The target is a DUF2489 domain-containing protein from Undibacterium.

Target sequence: MNHEDYVQSVHGQIVKTAMAMQSGEMSYLLGARKLDALRHEASVKNDDEDFMVFVAIASDTDDFPLGTVREYWDKDALAKLQPEIDAAETWAREHSEHICAKLIRRFS

Starting nanobody, numbered sequentially along the chain: DVQLVESGGGLVQPGGSLRLSCAASESDFSSNLFAWYRQGPGEQRELVAVITRKFKNLYADSVKGRFTISRDNAKNMVYLLMSNLRPEDTAVYYCNRLDDEPWGQGTQVTVSS

The two are predicted to dock like this:
């Protein structure tokens, strides 16, 4: 796969991620982490304005156990954290859902 | 609902420093993401810096190492400390919640000898 094909595949992953966030298939917290990482491979500026809200969300929530790493955490610790994780999810959606639509339009 | 008022701009020589202030009157200040933007003559508005609710900072590449964003949740204030200013930093500077509207009047920064 050449560089141009790879970048186009990354753009496709950005769109799929943003759509999965909008549908509820992927959490906004996990989605923000994924969009943060994908921007480095998308042939865009490091400070691209359409990604900054996701960078900020990922940075503020980087200490939460999300996805499969939760399987390795103490269950009582997870239960104590879960209300804070849920509140962060609501907060992240409120601050970034409108940017998901923007990413879809831009990279489609 | 929320008003953000920028101040502290002015005329400064290249290499100089300025500290911009942003006063907010909102009751949920501590839960918001704040940003500084700027718009130079004939240019589009661009993001300069972001501060998160947990006090983490993000910067445009053009200002990294020269500008510092900060916040004071007790005073509902956001600040931008600008150092080693260059003529290309000349712009109207705006404070806002990240990716939000509407915009305030801004504060003019002019870097000229």
């Amino acid at each position: 796969m050449n560089h141009e094909d790879y970048v186009q595949s990354v753009h496709g992953q950005i769109v799929k991620t943003a759509m999965a966030m909008q549908s509820g298939e992927m959490s906004y917290l996990l989605g923000a982490r994924k969009l943060d990482a994908l921007r480095h491979e998308a042939s865009v500026k490091n400070d691209d304005e359409d990604f900054m809200v996701f960078v900020a969300i990922a940075s503020d929530t980087d200490d939460f156990p999300l996805g499969t790493v939760r399987e390795y955490w103490d269950k009582d610790a997870l239960a104590k954290l879960q209300p804070e994780i849920d509140a962060a999810e609501t907060w992240a959606r409120e601050h970034s859902e409108h940017i998901c639509a923007k990413l879809i339009r831009r990279f489609s | 609902d929320v008003q953000l008022v920028e101040s502290g701009g002015g005329l400064v020589q290249p290499g100089g420093s300025l500290r911009l202030s942003c006063a907010a009157s909102e009751s949920d200040f501590s839960s918001n993401l704040f940003a500084w933007y700027r718009q130079g003559p004939g240019e589009q508005r661009e993001l300069v810096a972001v501060i998160t609710r947990k006090f983490k900072n993000l910067y445009a590449d053009s200002v990294k190492g020269r500008f510092t964003i900060s916040r004071d949740n007790a005073k509902n204030m956001v600040y931008l400390l600008m150092s080693n200013l260059r003529p290309e930093d000349t712009a109207v500077y705006y404070c806002n919640r990240l990716d939000d509207e509407p915009w305030g009047q801004g504060t003019q920064v002019t870097v000229s000898s």

All structures and binding effects described here are computed predictions, not measurements.

The first variant, L33P in CDR1, is flagged for a large predicted loss of affinity. The binder's L33 lies against the target's A56 and W91, and proline keeps only W91. Elsewhere, the binder's L58 leaves A56, and backbone hydrogen bonds disappear between binder R53 and target D60 and between binder D61 and target D47. Proline is shorter and constrains the backbone, so it probably disturbs how the neighbouring loops sit. The starting design remains the running best.

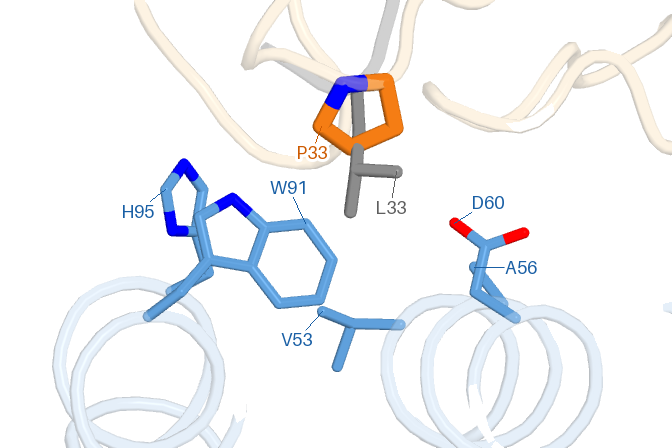
L33P, with the old side chain in gray, the new one in orange, and target residues V53, A56, D60, W91 and H95 in blue. The close-ups each come from a single predicted structure, whose polar contacts are dashed; the text follows the consensus of the predictions, so the two can differ.

Compared with the running best, the binder carrying L58R in CDR2 shows a loss of predicted affinity. Leucine here touches the target's V55 and A56, whereas arginine holds only V55. Binder D61 also loses its backbone hydrogen bond to target D47, although binder L98 picks up target M52. A charged side chain is likely a poor match for this nonpolar stretch of helix, and the edit is dropped.

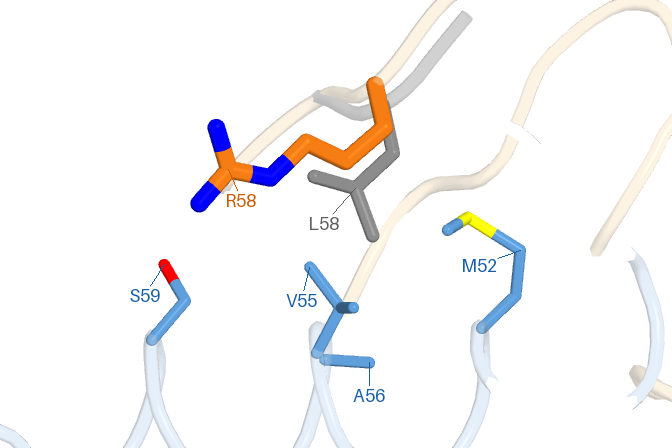
L58R beside target residues M52, V55, A56 and S59.

Next comes D99A in CDR3, which enhances modelled binding. The aspartate rests against the target's I99; alanine keeps that contact and adds a backbone hydrogen bond to the target's H98. Binder L98 gains target M52, while the backbone bond from binder D61 to target D47 goes. Removing a carboxylate from beside a hydrophobic residue plausibly lowers the cost of shedding water and lets the loop settle. This variant becomes the running best.

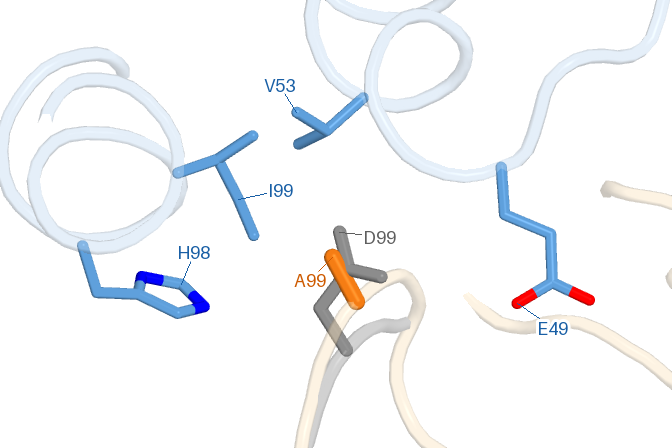
D99A with target residues E49, V53, H98 and I99.

L33I in CDR1 is expected to weaken binding. Isoleucine meets the target's A56 and W91 just as leucine does, so the contacts do not explain the loss. Branching next to the backbone may fit this position less comfortably. Leucine stays.

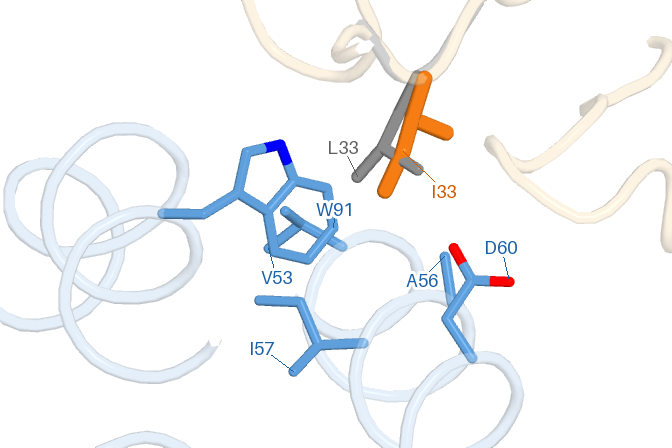
L33I near target residues V53, A56, I57, D60 and W91.

For the L33F variant, predicted binding strength holds about level. The ring keeps the target's A56 and W91 and also reaches its I57 and D60. Binder K54 gains a salt bridge to target E84, and binder D61 regains its backbone bond to target D47, though this brings like charges together. Meanwhile, binder N32 loses a hydrogen bond to target H95, binder R53 comes off W91, and binder L98 comes off target M52. The larger side chain appears to trade some contacts for others, and it is not kept.

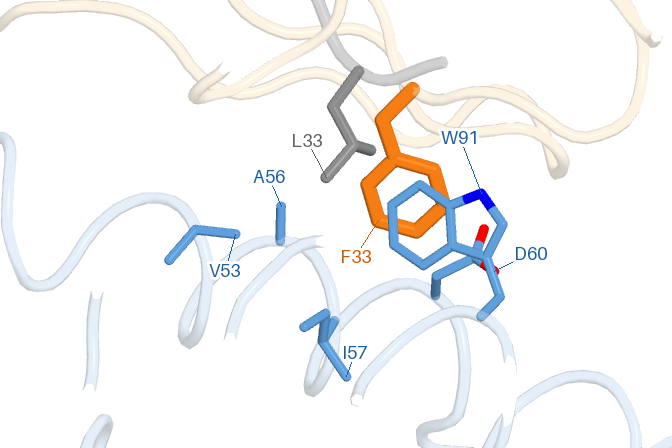
L33F among target residues V53, A56, I57, D60 and W91.

R53K in CDR2 is flagged as making little difference to predicted affinity. In the running best, the arginine lies on the target's W91 and makes both a backbone hydrogen bond and a salt bridge with the target's D60. Lysine gives up only the salt bridge, which suggests that this charge pair contributes little. Arginine is retained.

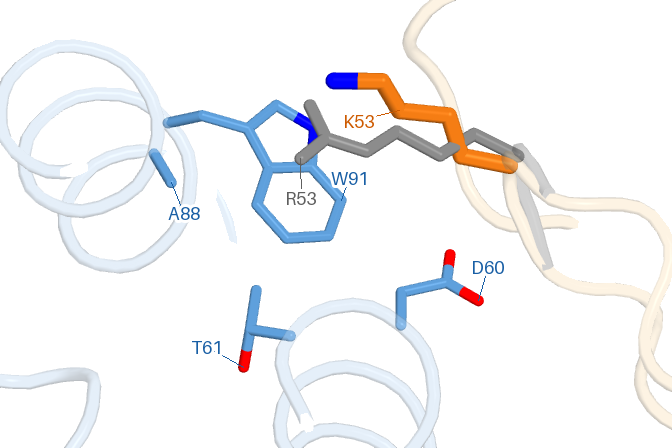
R53K with target residues D60, T61, A88 and W91.

Relative to the running best, the binder carrying L98I in CDR3 shows a large loss of computed affinity. Both isomers touch the target's M52 and V53, and the only contact lost is the backbone hydrogen bond from the binder's framework residue L47 to target E49. That hardly accounts for so large a drop, though it may mean that side-chain shape here affects how the framework meets the target. The edit is discarded.

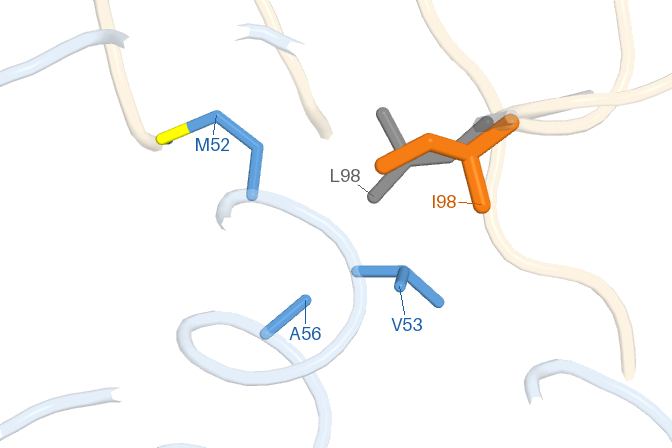
L98I beside target residues M52, V53 and A56.

Here the edit is L58F in CDR2, and predicted binding is enhanced. In the running best, the leucine contacts the target's M52, V55 and A56. Phenylalanine keeps M52 and V55 and exchanges A56 for the target's S59, while binder K56 gains a further hydrogen bond to that serine. A broad, uncharged ring probably covers this helix face better than either leucine or arginine. L58F joins D99A in the running best.

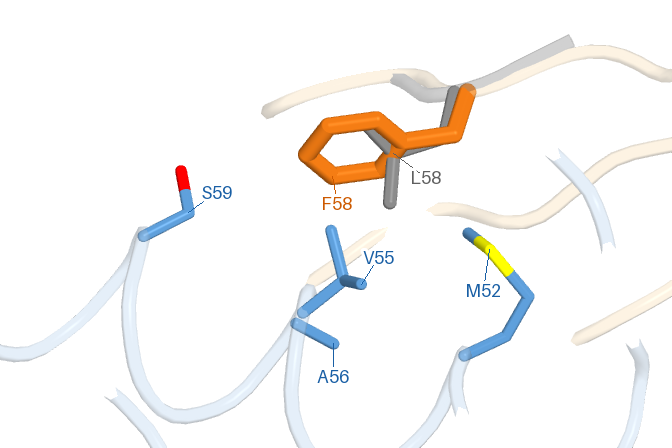
L58F beside target residues M52, V55, A56 and S59.

L98M in CDR3 is expected to weaken binding greatly. Methionine keeps leucine's contact with target V53 but lets go of target M52. Binder A99 also leaves target I99, and binder F58 shifts from the target's S59 to its A56. New contacts from binder L33 to target H95 and from binder D61 to target D47 do not compensate. A flexible, unbranched chain seems unable to seat CDR3 as leucine does, so leucine remains.

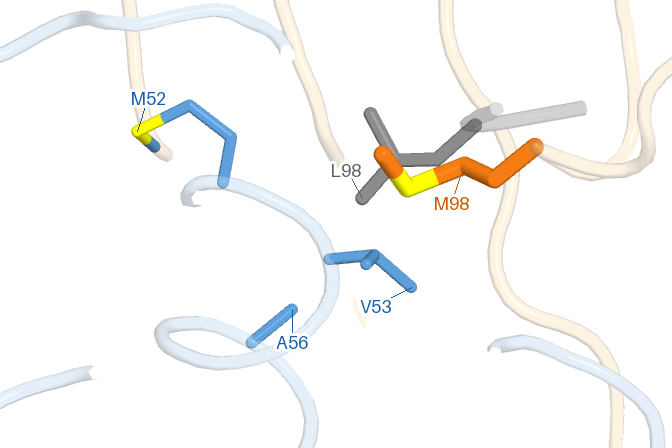
L98M with target residues M52, V53 and A56.

For the D100R variant in CDR3, modelled binding strength shrinks. The aspartate has no lasting contact with the target, whereas arginine reaches the target's H98, to which binder L98 now makes a backbone hydrogen bond. However, binder L98 loses target M52, binder A99 loses target I99, and binder R53 loses its salt bridge to target D60. Binder D61 forms a backbone bond to target D47, with their negative charges close. The new contacts may not repay the lost hydrophobic packing, and the edit is set aside.

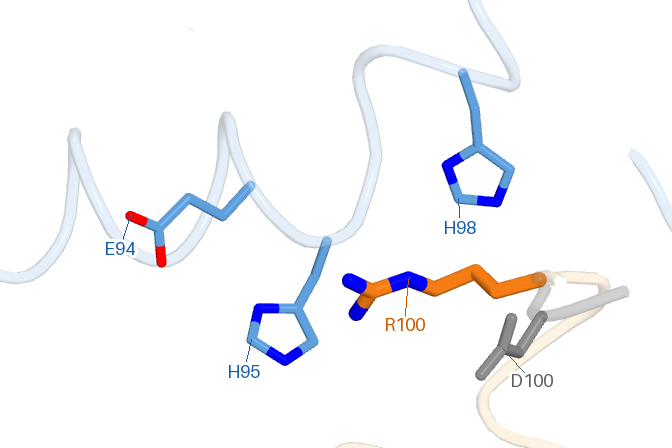
D100R near target residues E94, H95 and H98.

A99W in CDR3 is flagged for a steep fall in predicted affinity. Alanine at this stage touches the target's V53 and I99 and makes a backbone hydrogen bond to its H98. Tryptophan retains all of this, spreads onto the target's E49 and D50, and hydrogen-bonds to the E49 backbone, but binder L98 loses target M52. The bulky ring probably displaces its neighbour and may shield acidic groups from water. Alanine stays.

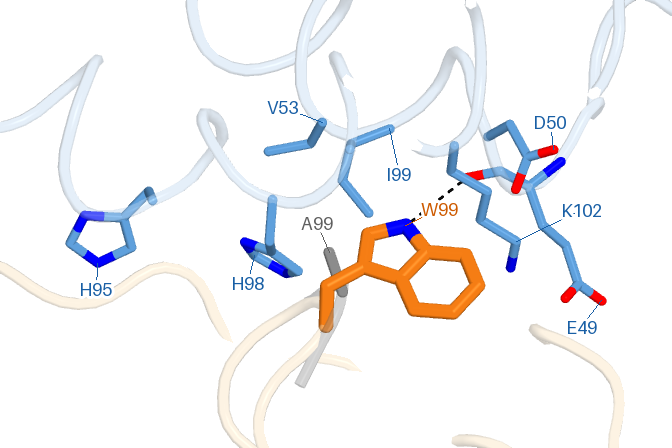
A99W among target residues E49, D50, V53, H95, H98, I99 and K102.

Against the running best, the binder carrying N32I in CDR1 shows essentially no change in computed affinity. Asparagine hydrogen-bonds to the target's H95, which isoleucine only grazes. That bond appears to be worth little, perhaps because water can satisfy the histidine just as well. The edit is not carried forward.

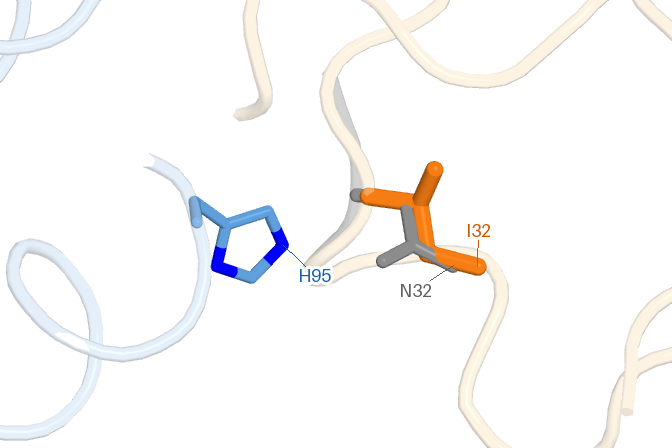
N32I next to target residue H95.

The next variant is K56R in CDR2, and predicted binding is largely unaffected. Arginine reproduces what lysine does: it lies against the target's S59, hydrogen-bonds to that residue's side chain and backbone, and forms a salt bridge with the target's D62. Either long, positive side chain seems to serve, and lysine is kept.

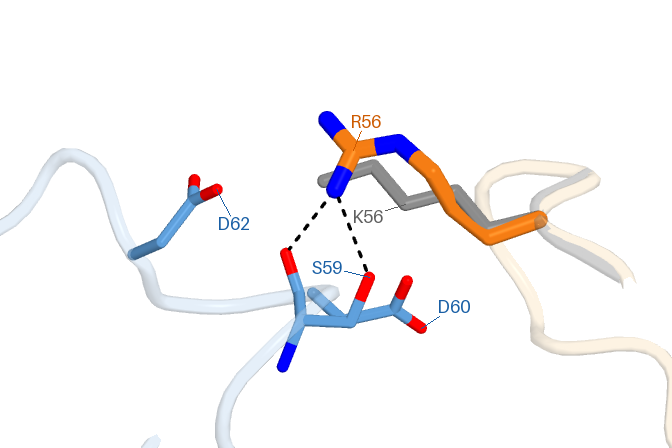
K56R with target residues S59, D60 and D62.

R53P in CDR2 is expected to leave binding about as it is. Proline stays on the target's W91 but gives up both the backbone hydrogen bond and the salt bridge to the target's D60. Binder L47 also detaches from target E49, while the binder's L33, F58 and D61 gain contacts with the target's H95, A56 and D47, respectively. These shifts may cancel, or the W91 contact may be what counts here. The running best is unchanged.

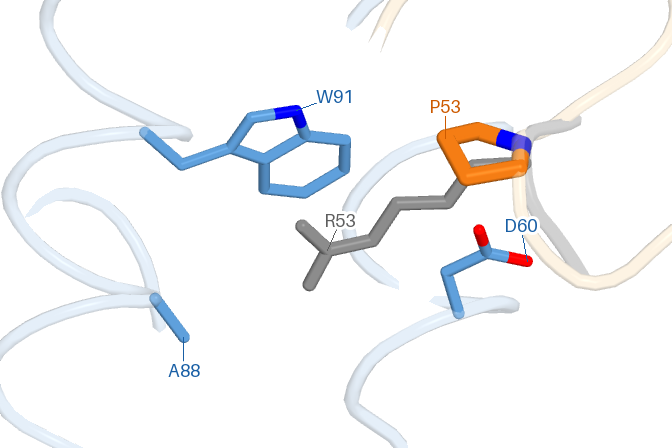
R53P near target residues D60, A88 and W91.

For the L98F variant in CDR3, predicted binding strength drops sharply. Phenylalanine still touches the target's M52 and V53, but CDR1 loosens: binder S31 and N32 lose their hydrogen bonds to target W91 and H95, and binder L33 leaves target A56. Binder F58 picks up A56, and binder D61 presses against the like-charged target D47. The ring may be too bulky to let CDR1 close in. Together with the isoleucine and methionine results, this suggests a site that needs leucine's particular shape, and leucine is retained.

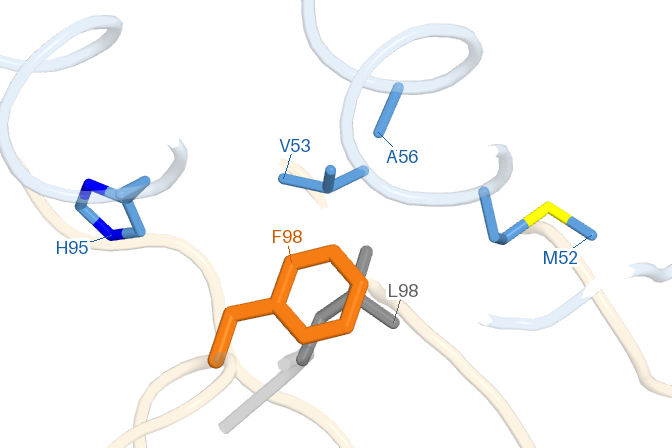
L98F with target residues M52, V53, A56 and H95.

Y59G in CDR2 is flagged as roughly neutral for predicted affinity. Tyrosine only brushes the target's D47, and glycine makes no persistent contact. The ring apparently adds little to the interface, though this says nothing about its role in the nanobody's own stability. Tyrosine stays.

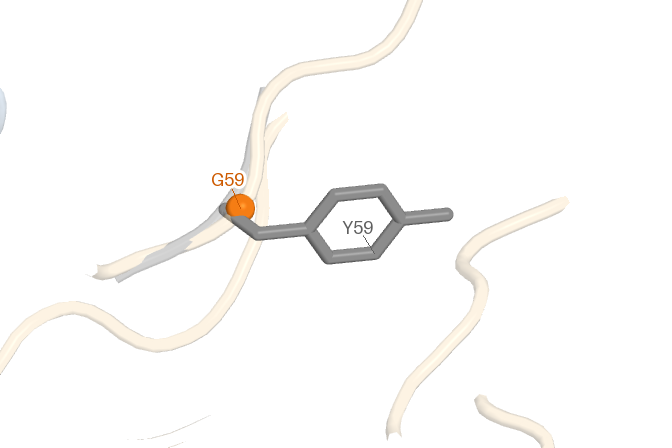
Y59G, with no target residue close enough to be drawn.

Compared with the running best, the binder carrying R53L in CDR2 shows about the same modelled affinity. Leucine keeps the backbone hydrogen bond to target D60 and the contact with target W91, losing the salt bridge. Arginine, lysine, proline and leucine all touch W91 and fare alike, so nonpolar contact with that ring plausibly matters more than charge. The edit is not adopted.

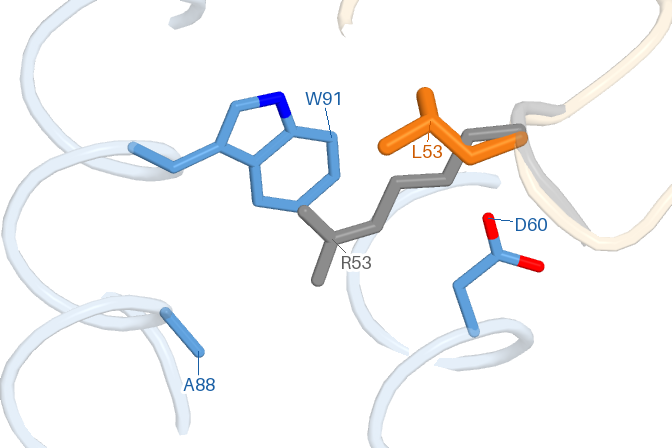
R53L beside target residues D60, A88 and W91.

The best design overall carries L58F and D99A and is predicted to bind far better than the starting nanobody, with a confidently modelled interface.

Final sequence: DVQLVESGGGLVQPGGSLRLSCAASESDFSSNLFAWYRQGPGEQRELVAVITRKFKNFYADSVKGRFTISRDNAKNMVYLLMSNLRPEDTAVYYCNRLADEPWGQGTQVTVSS

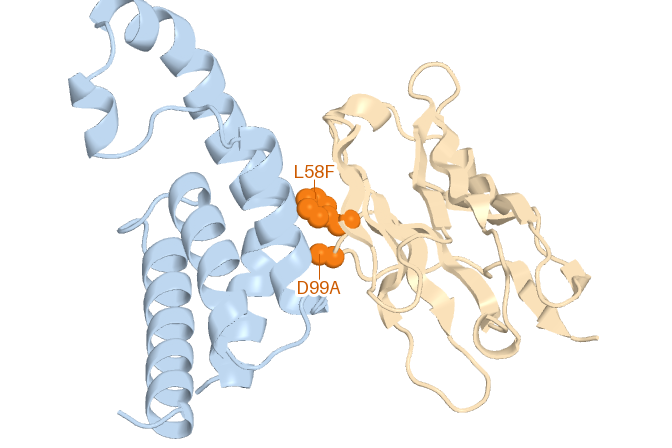
The whole final complex, with the target in pale blue, the binder in pale orange, and the side chains changed by L58F and D99A as orange spheres.

For this target, the predictions favor a binder that fits closely over the nonpolar helical surface formed by the target's M52, V53, V55, A56, W91 and I99. Binder position 98 is the most demanding of those tested, preferring leucine strongly over isoleucine, methionine or phenylalanine. Beside it, position 99 does best with small, uncharged alanine. Binder position 58 favors an aromatic ring along the helix, and position 33 accepts leucine or phenylalanine against the target's A56 and W91.

Around that core, the binder's T52 and K54 hydrogen-bond to target D60, its S31 bonds to target W91, and its framework residues Y37 and L47 rest on target E49, although no edit tests these positions. Lysine or arginine at binder position 56 pairs with the target's S59 and D62. Binder position 53 tolerates varied side chains that reach W91, and positions 32 and 59 are indifferent to the edit tried at each.

On the binder, the predictions argue against proline or isoleucine at 33, arginine at 58 or 100, and aspartate or tryptophan at 99. They favor side chains that fit the hydrophobic core over larger ones that add contacts at their neighbours' expense.